# Designing an antibody Fv against the SWIB/MDM2 domain of Arabidopsis thaliana zinc finger CCCH domain-containing protein 19

Target sequence: SDETMEWASKELLDLVVHMRRGDRSFLPMLEVQTLLLAYIKRYNLRDPRRKSQVICDSRLQNLFGKSHVGHFEMLNLLDSHFLK

Starting VH and VL, each numbered sequentially: VH: QVQLVQSGAEVKKPGASVKVSCKAFGYTFTDYDMHWVRQAPGQGLEWVGWIDPESGNTNYAQKFQGRVTMTRDTSISTAYMELSRLRSDDTAVYYCARSEKGSRIFFIWGQGTMVTVSS VL: DIQMTQSPSSVSASVGDRVTIACRASESVGVRLNWYQQRPGKAPQLLIYAVMFNDSGVPSRFSGSGSGTDFTLTINSLQPEDFATYYCQQVLNRSPTFGGGTKLEIK

Here is the predicted structure of the unmutated complex.
């Protein structure tokens, strides 16, 4: 397959493939958002000192380029990872 | 301890104005947004508007445009909401609530201020 | 404005019951949805934010789910202190709106 024709950035596909056990099929934005929140909950990434903030692990740091992001801030950052 | 302490209950006549204060403790006042939410007796919650204490910028629900003014005094870490031309249906408990900037998640609430408007 | 509709408007239940409260938005709000609890005579308190994240100190018997237009708050093993009114809140646009509330009464 031609990876440059994928529906999402390599960083987003890494998250999706990880959470979907290898399935790289297209997900619409709402399903990606839900999967991202599930990821954060699954790996307990919430900052206990700043409840609205997520402490990015290596995967989320690759995706967002930040060590911390807000729960809603990261949703705004996802748009650039969808490759039309 | 993060806390929001509001001014006491007010009784007003129709046509008057009321100004409710909300004093912040335990955090840097200008780092967070301040919102105002009201609740008429026996009713649900209604968002009134917000202020950014750093800049003084505000945004009000359309219903309150022209009647509400939100201000702050950063030197005493206090936000204010003034509602003018009061009517009996403005009778409500008015709450201040803090959110992180842009989040609109109300993690911290004041105790509420009862405003009664009666002839 | 985005209209938020809660159902039921009230519910009576016994201690130990499982209670489910629904919240529906007039248009998709994505995952930008919060839940508040208000005990009688008290200010509201944040319960759950971003659909599924319990605020600090909120017991695990409270859980949230949903996305888009349909959201659910679930209380497993209802306790006496859970007697309160519950509000959903959308925060997609600049004018957040609340649902009409669901009053939970303990039988």
């Amino acid at each position: 397959s031609d990876e440059t024709m994928e529906w999402a950035s390599k960083e987003l596909l890494d998250l999706v493939v990880h959470m979907r056990r290898g399935d790289r099929s297209f997900l619409p934005m709402l399903e990606v958002q839900t999967l991202l929140l599930a990821y954060i909950k699954r790996y307990n990434l919430r900052d206990p000192r700043r409840k609205s903030q997520v402490i990015c692990d290596s995967r989320l740091q690759n995706l967002f380029g930040k060590s911390h992001v807000g729960h809603f801030e990261m949703l705004n950052l996802l748009d650039s990872h969808f490759l039309k | 301890q993060v806390q929001l302490v509001q001014s006491g209950a007010e009784v007003k006549k129709p046509g008057a104005s009321v100004k409710v204060s909300c004093k912040a403790f335990g955090y840097t006042f200008t780092d967070y947004d301040m919102h105002w939410v009201r609740q008429a007796p026996g009713q649900g919650l209604e968002w009134v508007g917000w202020i950014d204490p750093e800049s003084g910028n505000t945004n009000y629900a359309q219903k309150f445009q022209g009647r509400v003014t939100m201000t702050r005094d950063t030197s005493i870490s206090t936000a204010y909401m003034e509602l003018s031309r009061l009517r009996s249906d403005d009778t409500a408990v008015y709450y201040c609530a803090r959110s992180e900037k842009g989040s609109r998640i109300f993690f911290i609430w004041g105790q509420g201020t009862m405003v009664t408007v009666s002839s | 404005d985005i209209q938020m509709t809660q159902s039921p408007s009230s519910v009576s239940a016994s201690v130990g019951d499982r209670v489910t409260i629904a919240c529906r938005a007039s248009e998709s709000v994505g995952v930008r949805l919060n839940w508040y609890q208000q005990r009688p005579g008290k200010a509201p308190q944040l319960l759950i934010y971003a659909v599924m994240f319990n605020d600090s100190g909120v017991p695990s018997r409270f859980s949230g789910s949903g996305s888009g237009t349909d959201f659910t708050l679930t209380i497993n093993s209802l306790q006496p202190e859970d007697f309160a009114t519950y509000y959903c809140q959308q925060v997609l646009n600049r004018s957040p709106t609340f649902g009409g509330g669901t009053k939970l009464e303990i039988k």

None of these binders has been made or tested; all structures and binding effects are predictions.

## Variant 1

Problem: Would you keep VH E100M or drop it?

Solution: Either way; predicted binding hardly shifts. Glutamate packs against target S52 and hydrogen-bonds to it, whereas methionine only grazes that loop. A new bond from VL S56 to target K51 may offset this and the contacts VL Y49 loses there. The start remains the working design.

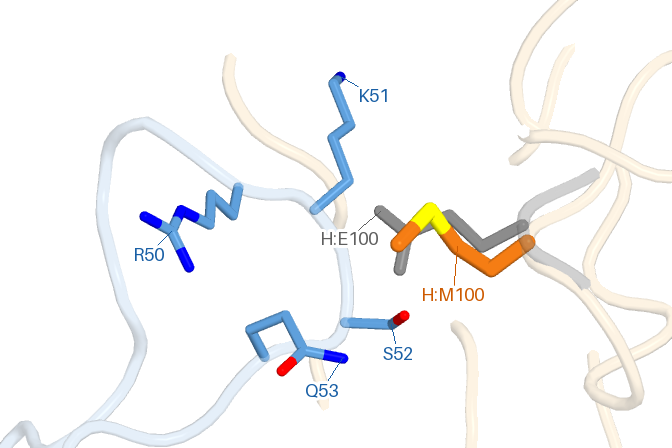
VH E100M, with the old side chain gray, the new one orange and target R50, K51, S52 and Q53 blue. The close-ups each come from a single predicted structure, whose polar contacts are dashed; only those that persist from model to model count as bonds in the text.

## Variant 2

Problem: Do you think VH S103I with VL D55Q and S56Y leaves the target more firmly bound?

Solution: No, less firmly, by prediction. VH I103 gains packing on target F72, and VL Y56 on target K51, but VL Q55 loses the salt bridge to that lysine. Packing may be a poor substitute for the charge pair.

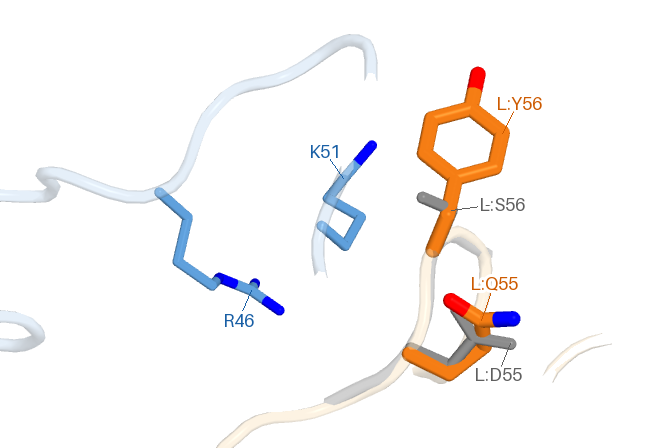
VL D55Q and S56Y beside target R46 and K51.

## Variant 3

Problem: Is VL V31H an improvement on the working design?

Solution: Yes, a predicted improvement, and we carry it forward. Valine rests against target Q33, L37 and L75. Histidine leaves L75 but spans L30, Q33, T34 and L37 along a target helix. Its ring hydrogen-bonds to Q33 and T34, which valine's side chain cannot do, and this probably explains the gain.

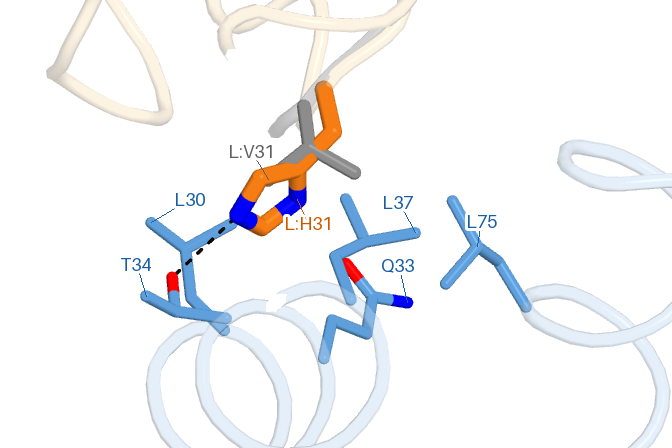
VL V31H among target L30, Q33, T34, L37 and L75.

## Variant 4

Problem: Does VH G102D with VL H31V and V91E hold the target more tightly?

Solution: Seemingly not; the modelled grip loosens. VL V31 gives up histidine's hydrogen bonds, and VL E91 puts a charge against the nonpolar ring of target F72. Either could outweigh the new bonds from VH D102 to target S52 and Q53.

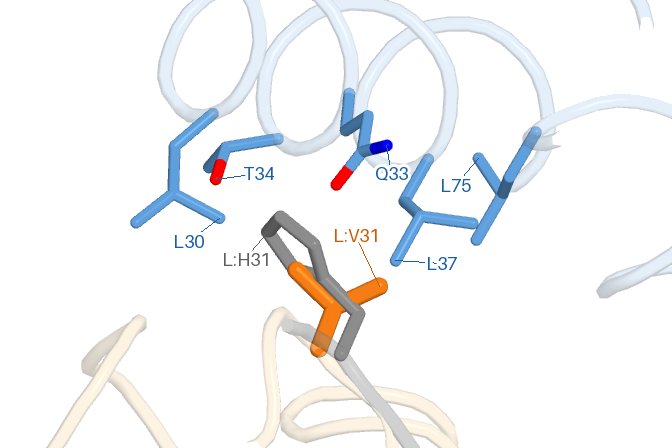
VL H31V near target Q33, T34 and L37.

## Variant 5

Problem: Is VL F53D likely to reinforce the interaction?

Solution: No, it is predicted to leave it much as is, so phenylalanine stays. The ring lies against target L37, I40, K41, R46 and H71. Aspartate instead forms a salt bridge with R46 and a hydrogen bond to H71. This mixed surface apparently accepts either chemistry.

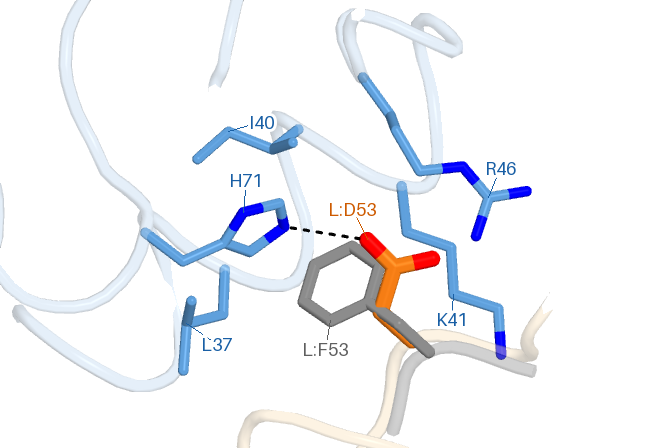
VL F53D with target L37, I40, K41, R46 and H71.

## Variant 6

Problem: Would you keep or drop the combination of VL H31I, R32L and V91E?

Solution: Drop it; predicted binding suffers. VL I31 and L32 offer nonpolar packing but surrender hydrogen bonds to target Q33, T34, N76 and the F72 backbone. VL E91 leaves target F72 to bond with H71. Losing histidine plausibly contributes, though the three effects are entangled.

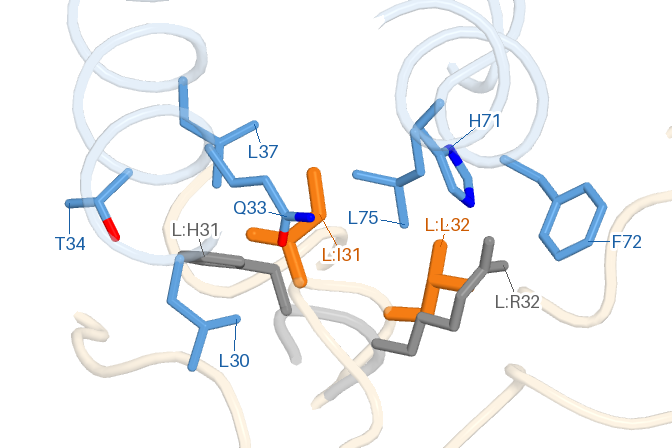
VL H31I and R32L near target Q33, L37, F72 and L75.

## Variant 7

Problem: What is your view of VL G30I, H31N and M52H together: is the target held more firmly?

Solution: No, far less firmly in the prediction. In the working design, VL H31 and M52 both lean on target L37, while VL G30 skims target L30. The variant cannot be placed reliably on the target, so no new contacts are available to explain the loss.

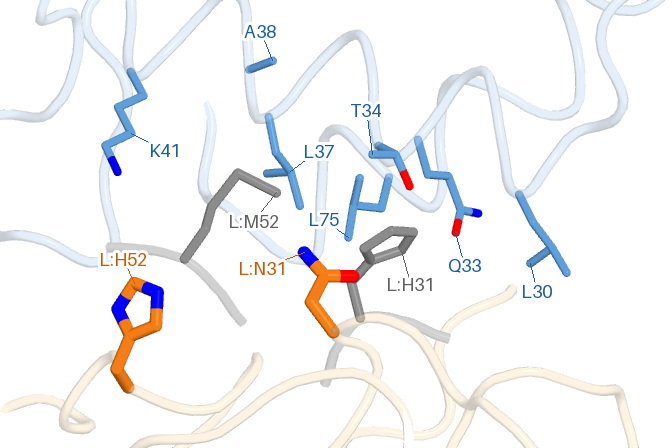
VL H31N and M52H with target Q33, T34, L37 and K41.

## Variant 8

Problem: Does VL R32L alone improve on the working design?

Solution: No, it is computed to be on par, and arginine stays. Arginine lies against target F72 and hydrogen-bonds to its backbone and to N76. Leucine sits against the rings of H71 and F72, seemingly a fair exchange for those bonds.

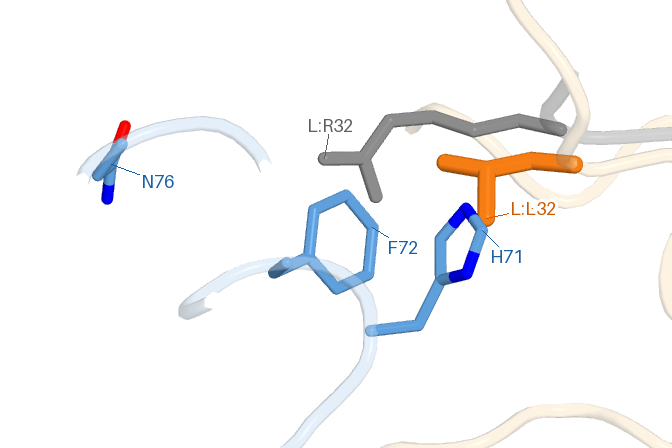
VL R32L beside target H71, F72 and N76.

## Variant 9

Problem: Does VH E100T with VL H31L and R32L tighten the hold?

Solution: Seemingly not; the predicted hold loosens greatly. The old side chains hydrogen-bond to three target regions, around S52, Q33 and N76. Giving up all three may be too much, but the new binding arrangement is too uncertain to tell.

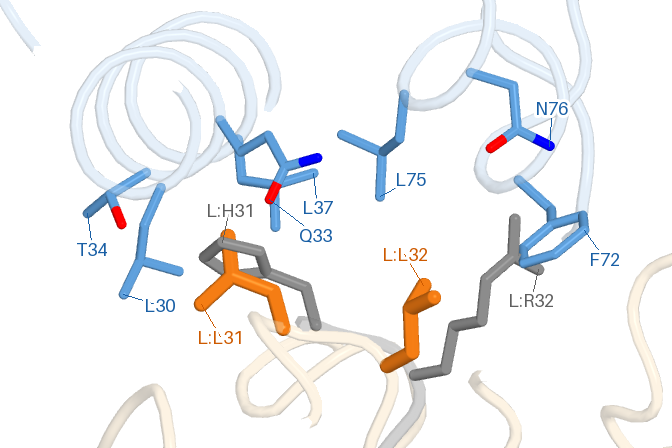
VL H31L and R32L with target Q33, T34, F72 and N76.

## Variant 10

Problem: Is the interaction likely to be reinforced by VH S103D with VL R32L and D55E?

Solution: No, it is expected to weaken. VL E55 preserves the salt bridge to target K51, and VH D103 stays peripheral. VL L32 lacks arginine's hydrogen bonds, and neighboring VL H31 loses its bond to target Q33. Since VL R32L alone is neutral, the other mutations or their combination probably matter.

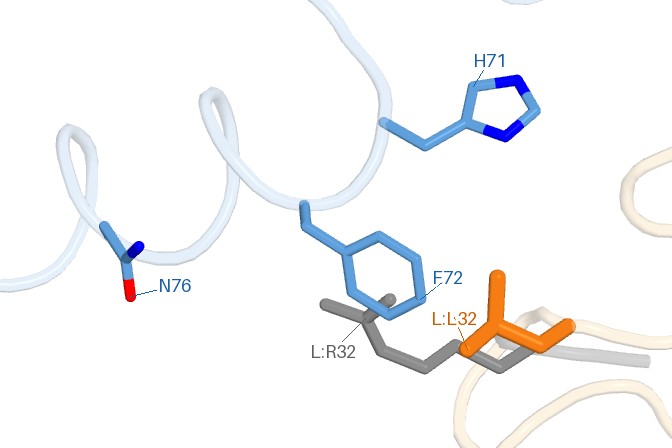
VL R32L near target H71, F72 and N76.

## Variant 11

Problem: Should we keep VL D55W or drop it?

Solution: Drop it; computed binding suffers. Tryptophan rests against target K51 but cannot replace aspartate's salt bridge, and VH E100 loses its backbone bonds to the same target loop. As variant 2 also suggests, this lysine seems to prefer an acidic partner.

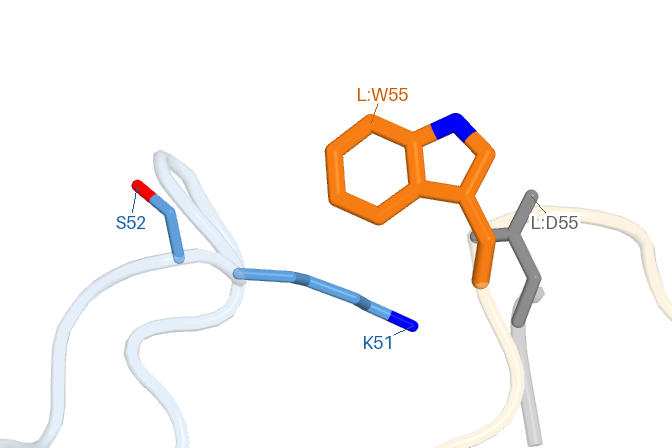
VL D55W beside target K51 and S52.

## Variant 12

Problem: Would you expect a firmer hold from VL G30V, H31M and R32E?

Solution: No, the predicted hold is weaker. VL V30, like glycine, makes little contact. VL M31 covers target Q33, T34 and L37 without histidine's hydrogen bonds, while VL E32 abandons target F72 and N76 for a bond to H71. Both exchanges may contribute.

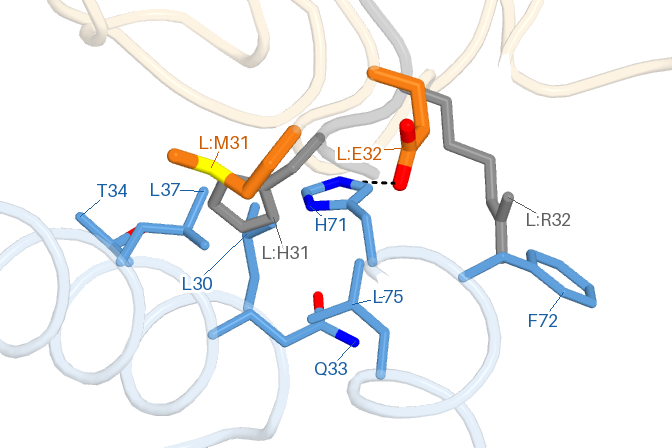
VL H31M and R32E with target Q33, T34, H71 and F72.

## Variant 13

Problem: Is VH G102D with VL G30Q and R32L an improvement on the working design?

Solution: Yes, predicted binding improves, and all three mutations go forward. VL Q30 hydrogen-bonds to target Q33, where glycine has no side chain to offer. VL L32 trades arginine's bonds for packing on target H71 and F72, and VH R104 replaces VH I105 against F72. VH D102 only brushes that ring. Glutamine's added bond is a plausible cause, but no variant isolates it.

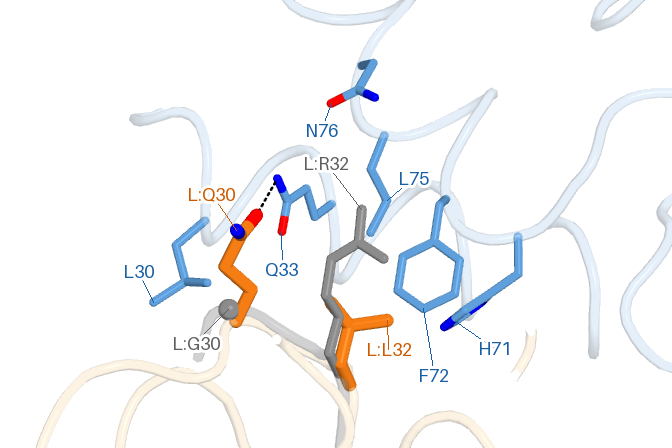
VL R32L and G30Q with target L30, Q33, H71 and F72.

## Variant 14

Problem: Does a variant with VL H31V, M52I and N54H grip more tightly?

Solution: Seemingly yes, as modelled, and it becomes the working design. VL V31 loses histidine's bonds but reaches target L75, as VL L32 now does, while VL Q30 settles against target L30 and Q33. VL I52 and H54 retain their backbone bonds to target K41 and R46, respectively. Valine trails histidine in variant 3, so either its new neighbors suit it better or the other two mutations cover its cost.

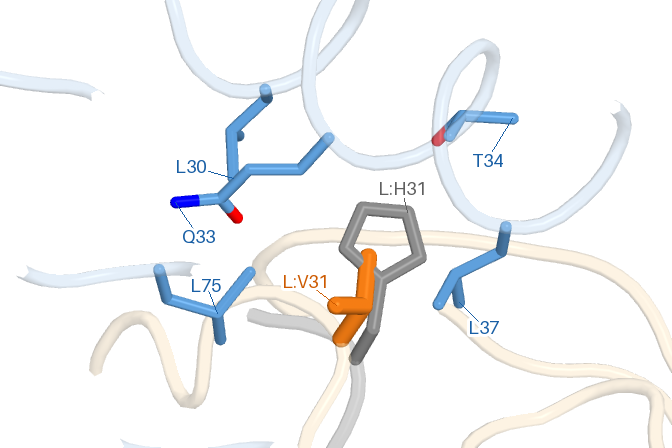
VL H31V among target L30, Q33, T34, L37 and L75.

## Variant 15

Problem: Are VH D102L and R104V with VL F53Q likely to reinforce the interaction?

Solution: No, they are predicted to undermine it severely. VH L102 remains marginal, VH V104 largely withdraws from target F72, and VL Q53 scarcely reaches target L37, I40 and K41. Unlike aspartate in variant 5, glutamine gains no salt bridge in return for the lost ring, which may explain part of the drop.

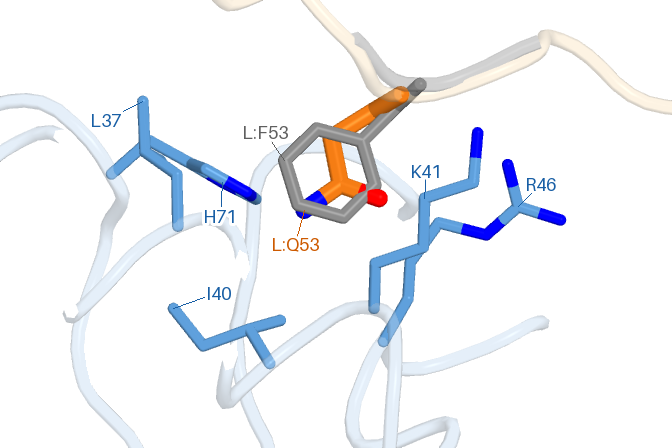
VL F53Q with target L37, I40, K41, R46 and H71.

## Variant 16

Problem: Would you keep VL V31L or drop it?

Solution: Drop it; modelled binding suffers. Leucine retains target Q33 and L37 but exchanges L75 for T34, and VH R104 and VL V91 lose contact with target F72. Histidine makes a similar exchange profitably, perhaps because it adds hydrogen bonds that leucine cannot.

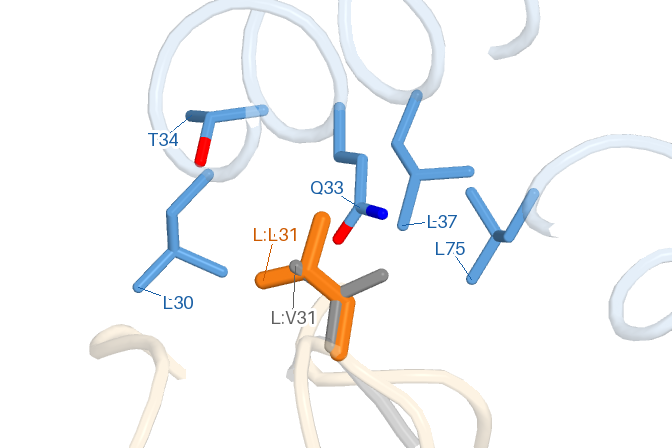
VL V31L near target Q33, T34, L37 and L75.

## Variant 17

Problem: Do you think VH S103D with VL I52F and N93S binds the target more firmly?

Solution: No, predicted binding is far weaker. VH D103 gains a hydrogen bond to target S52 while VH E100 loses its bonds to that loop, suggesting competition between the acids. The bulkier VL F52 shifts its packing from target K41 to T34 but keeps its backbone bond. VL position 93 has no steady contact either way. No single mutation can be blamed.

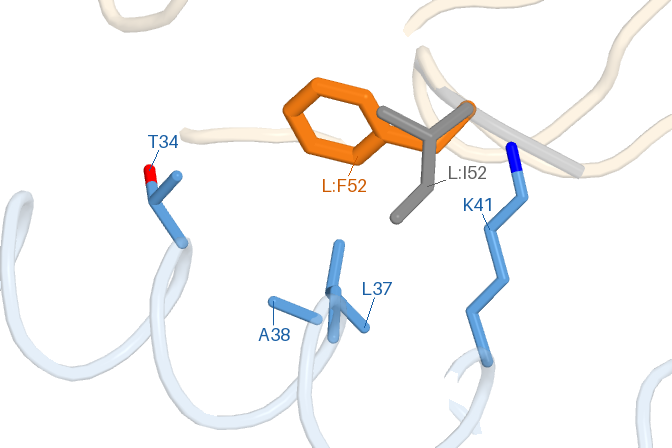
VL I52F beside target T34, L37, A38 and K41.

## What this target wants

The best design is variant 14, predicted to bind far better than the start, with a confidently modelled interface. Its net changes are VH G102D and VL G30Q, R32L, M52I and N54H.

Final sequences: VH: QVQLVQSGAEVKKPGASVKVSCKAFGYTFTDYDMHWVRQAPGQGLEWVGWIDPESGNTNYAQKFQGRVTMTRDTSISTAYMELSRLRSDDTAVYYCARSEKDSRIFFIWGQGTMVTVSS VL: DIQMTQSPSSVSASVGDRVTIACRASESVQVLLNWYQQRPGKAPQLLIYAVIFHDSGVPSRFSGSGSGTDFTLTINSLQPEDFATYYCQQVLNRSPTFGGGTKLEIK

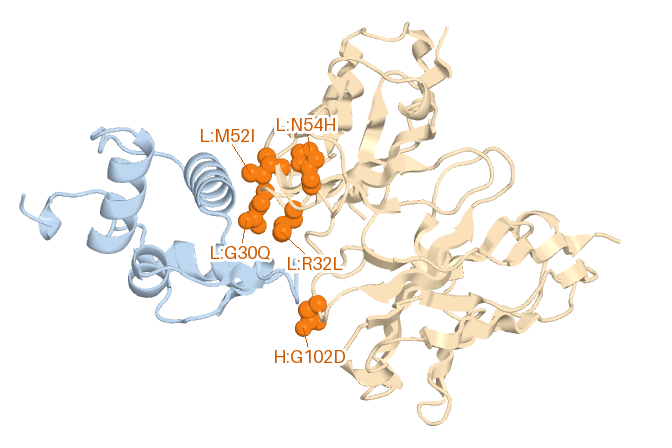
The final complex, with the target pale blue, the binder pale orange and side chains that differ from the start as orange spheres.

The predictions favor an interface carried mostly by VL. Against the target's helical surface at L30, Q33, L37 and L75, they favor a hydrogen-bonding glutamine at VL 30, a compact valine at VL 31 and a nonpolar leucine at VL 32. With the starting neighbors, histidine serves better at VL 31, so this stretch is best judged as a unit. VL L32, VL V91 and VH R104 cover target F72, while nonpolar VL I52 and F53 cover target L37 and K41. At VL 53, an aspartate paired with target R46 does about as well where tried.

At the target loop containing R46, K51 and S52, the predictions favor aspartate at VL 55, supported by hydrogen bonds from VL Y49, VL S56 and the backbone of VL H54. VH E100 also bonds here, although methionine can replace it in the starting design.

They disfavor trading the salt bridge to target K51 for bulk, and lengthening VL V31 to leucine. With less certainty, because these mutations come in groups, they also disfavor aromatic rings at VL 52, glutamine at VL 53, and acids at VL 32, VL 91 or VH 103.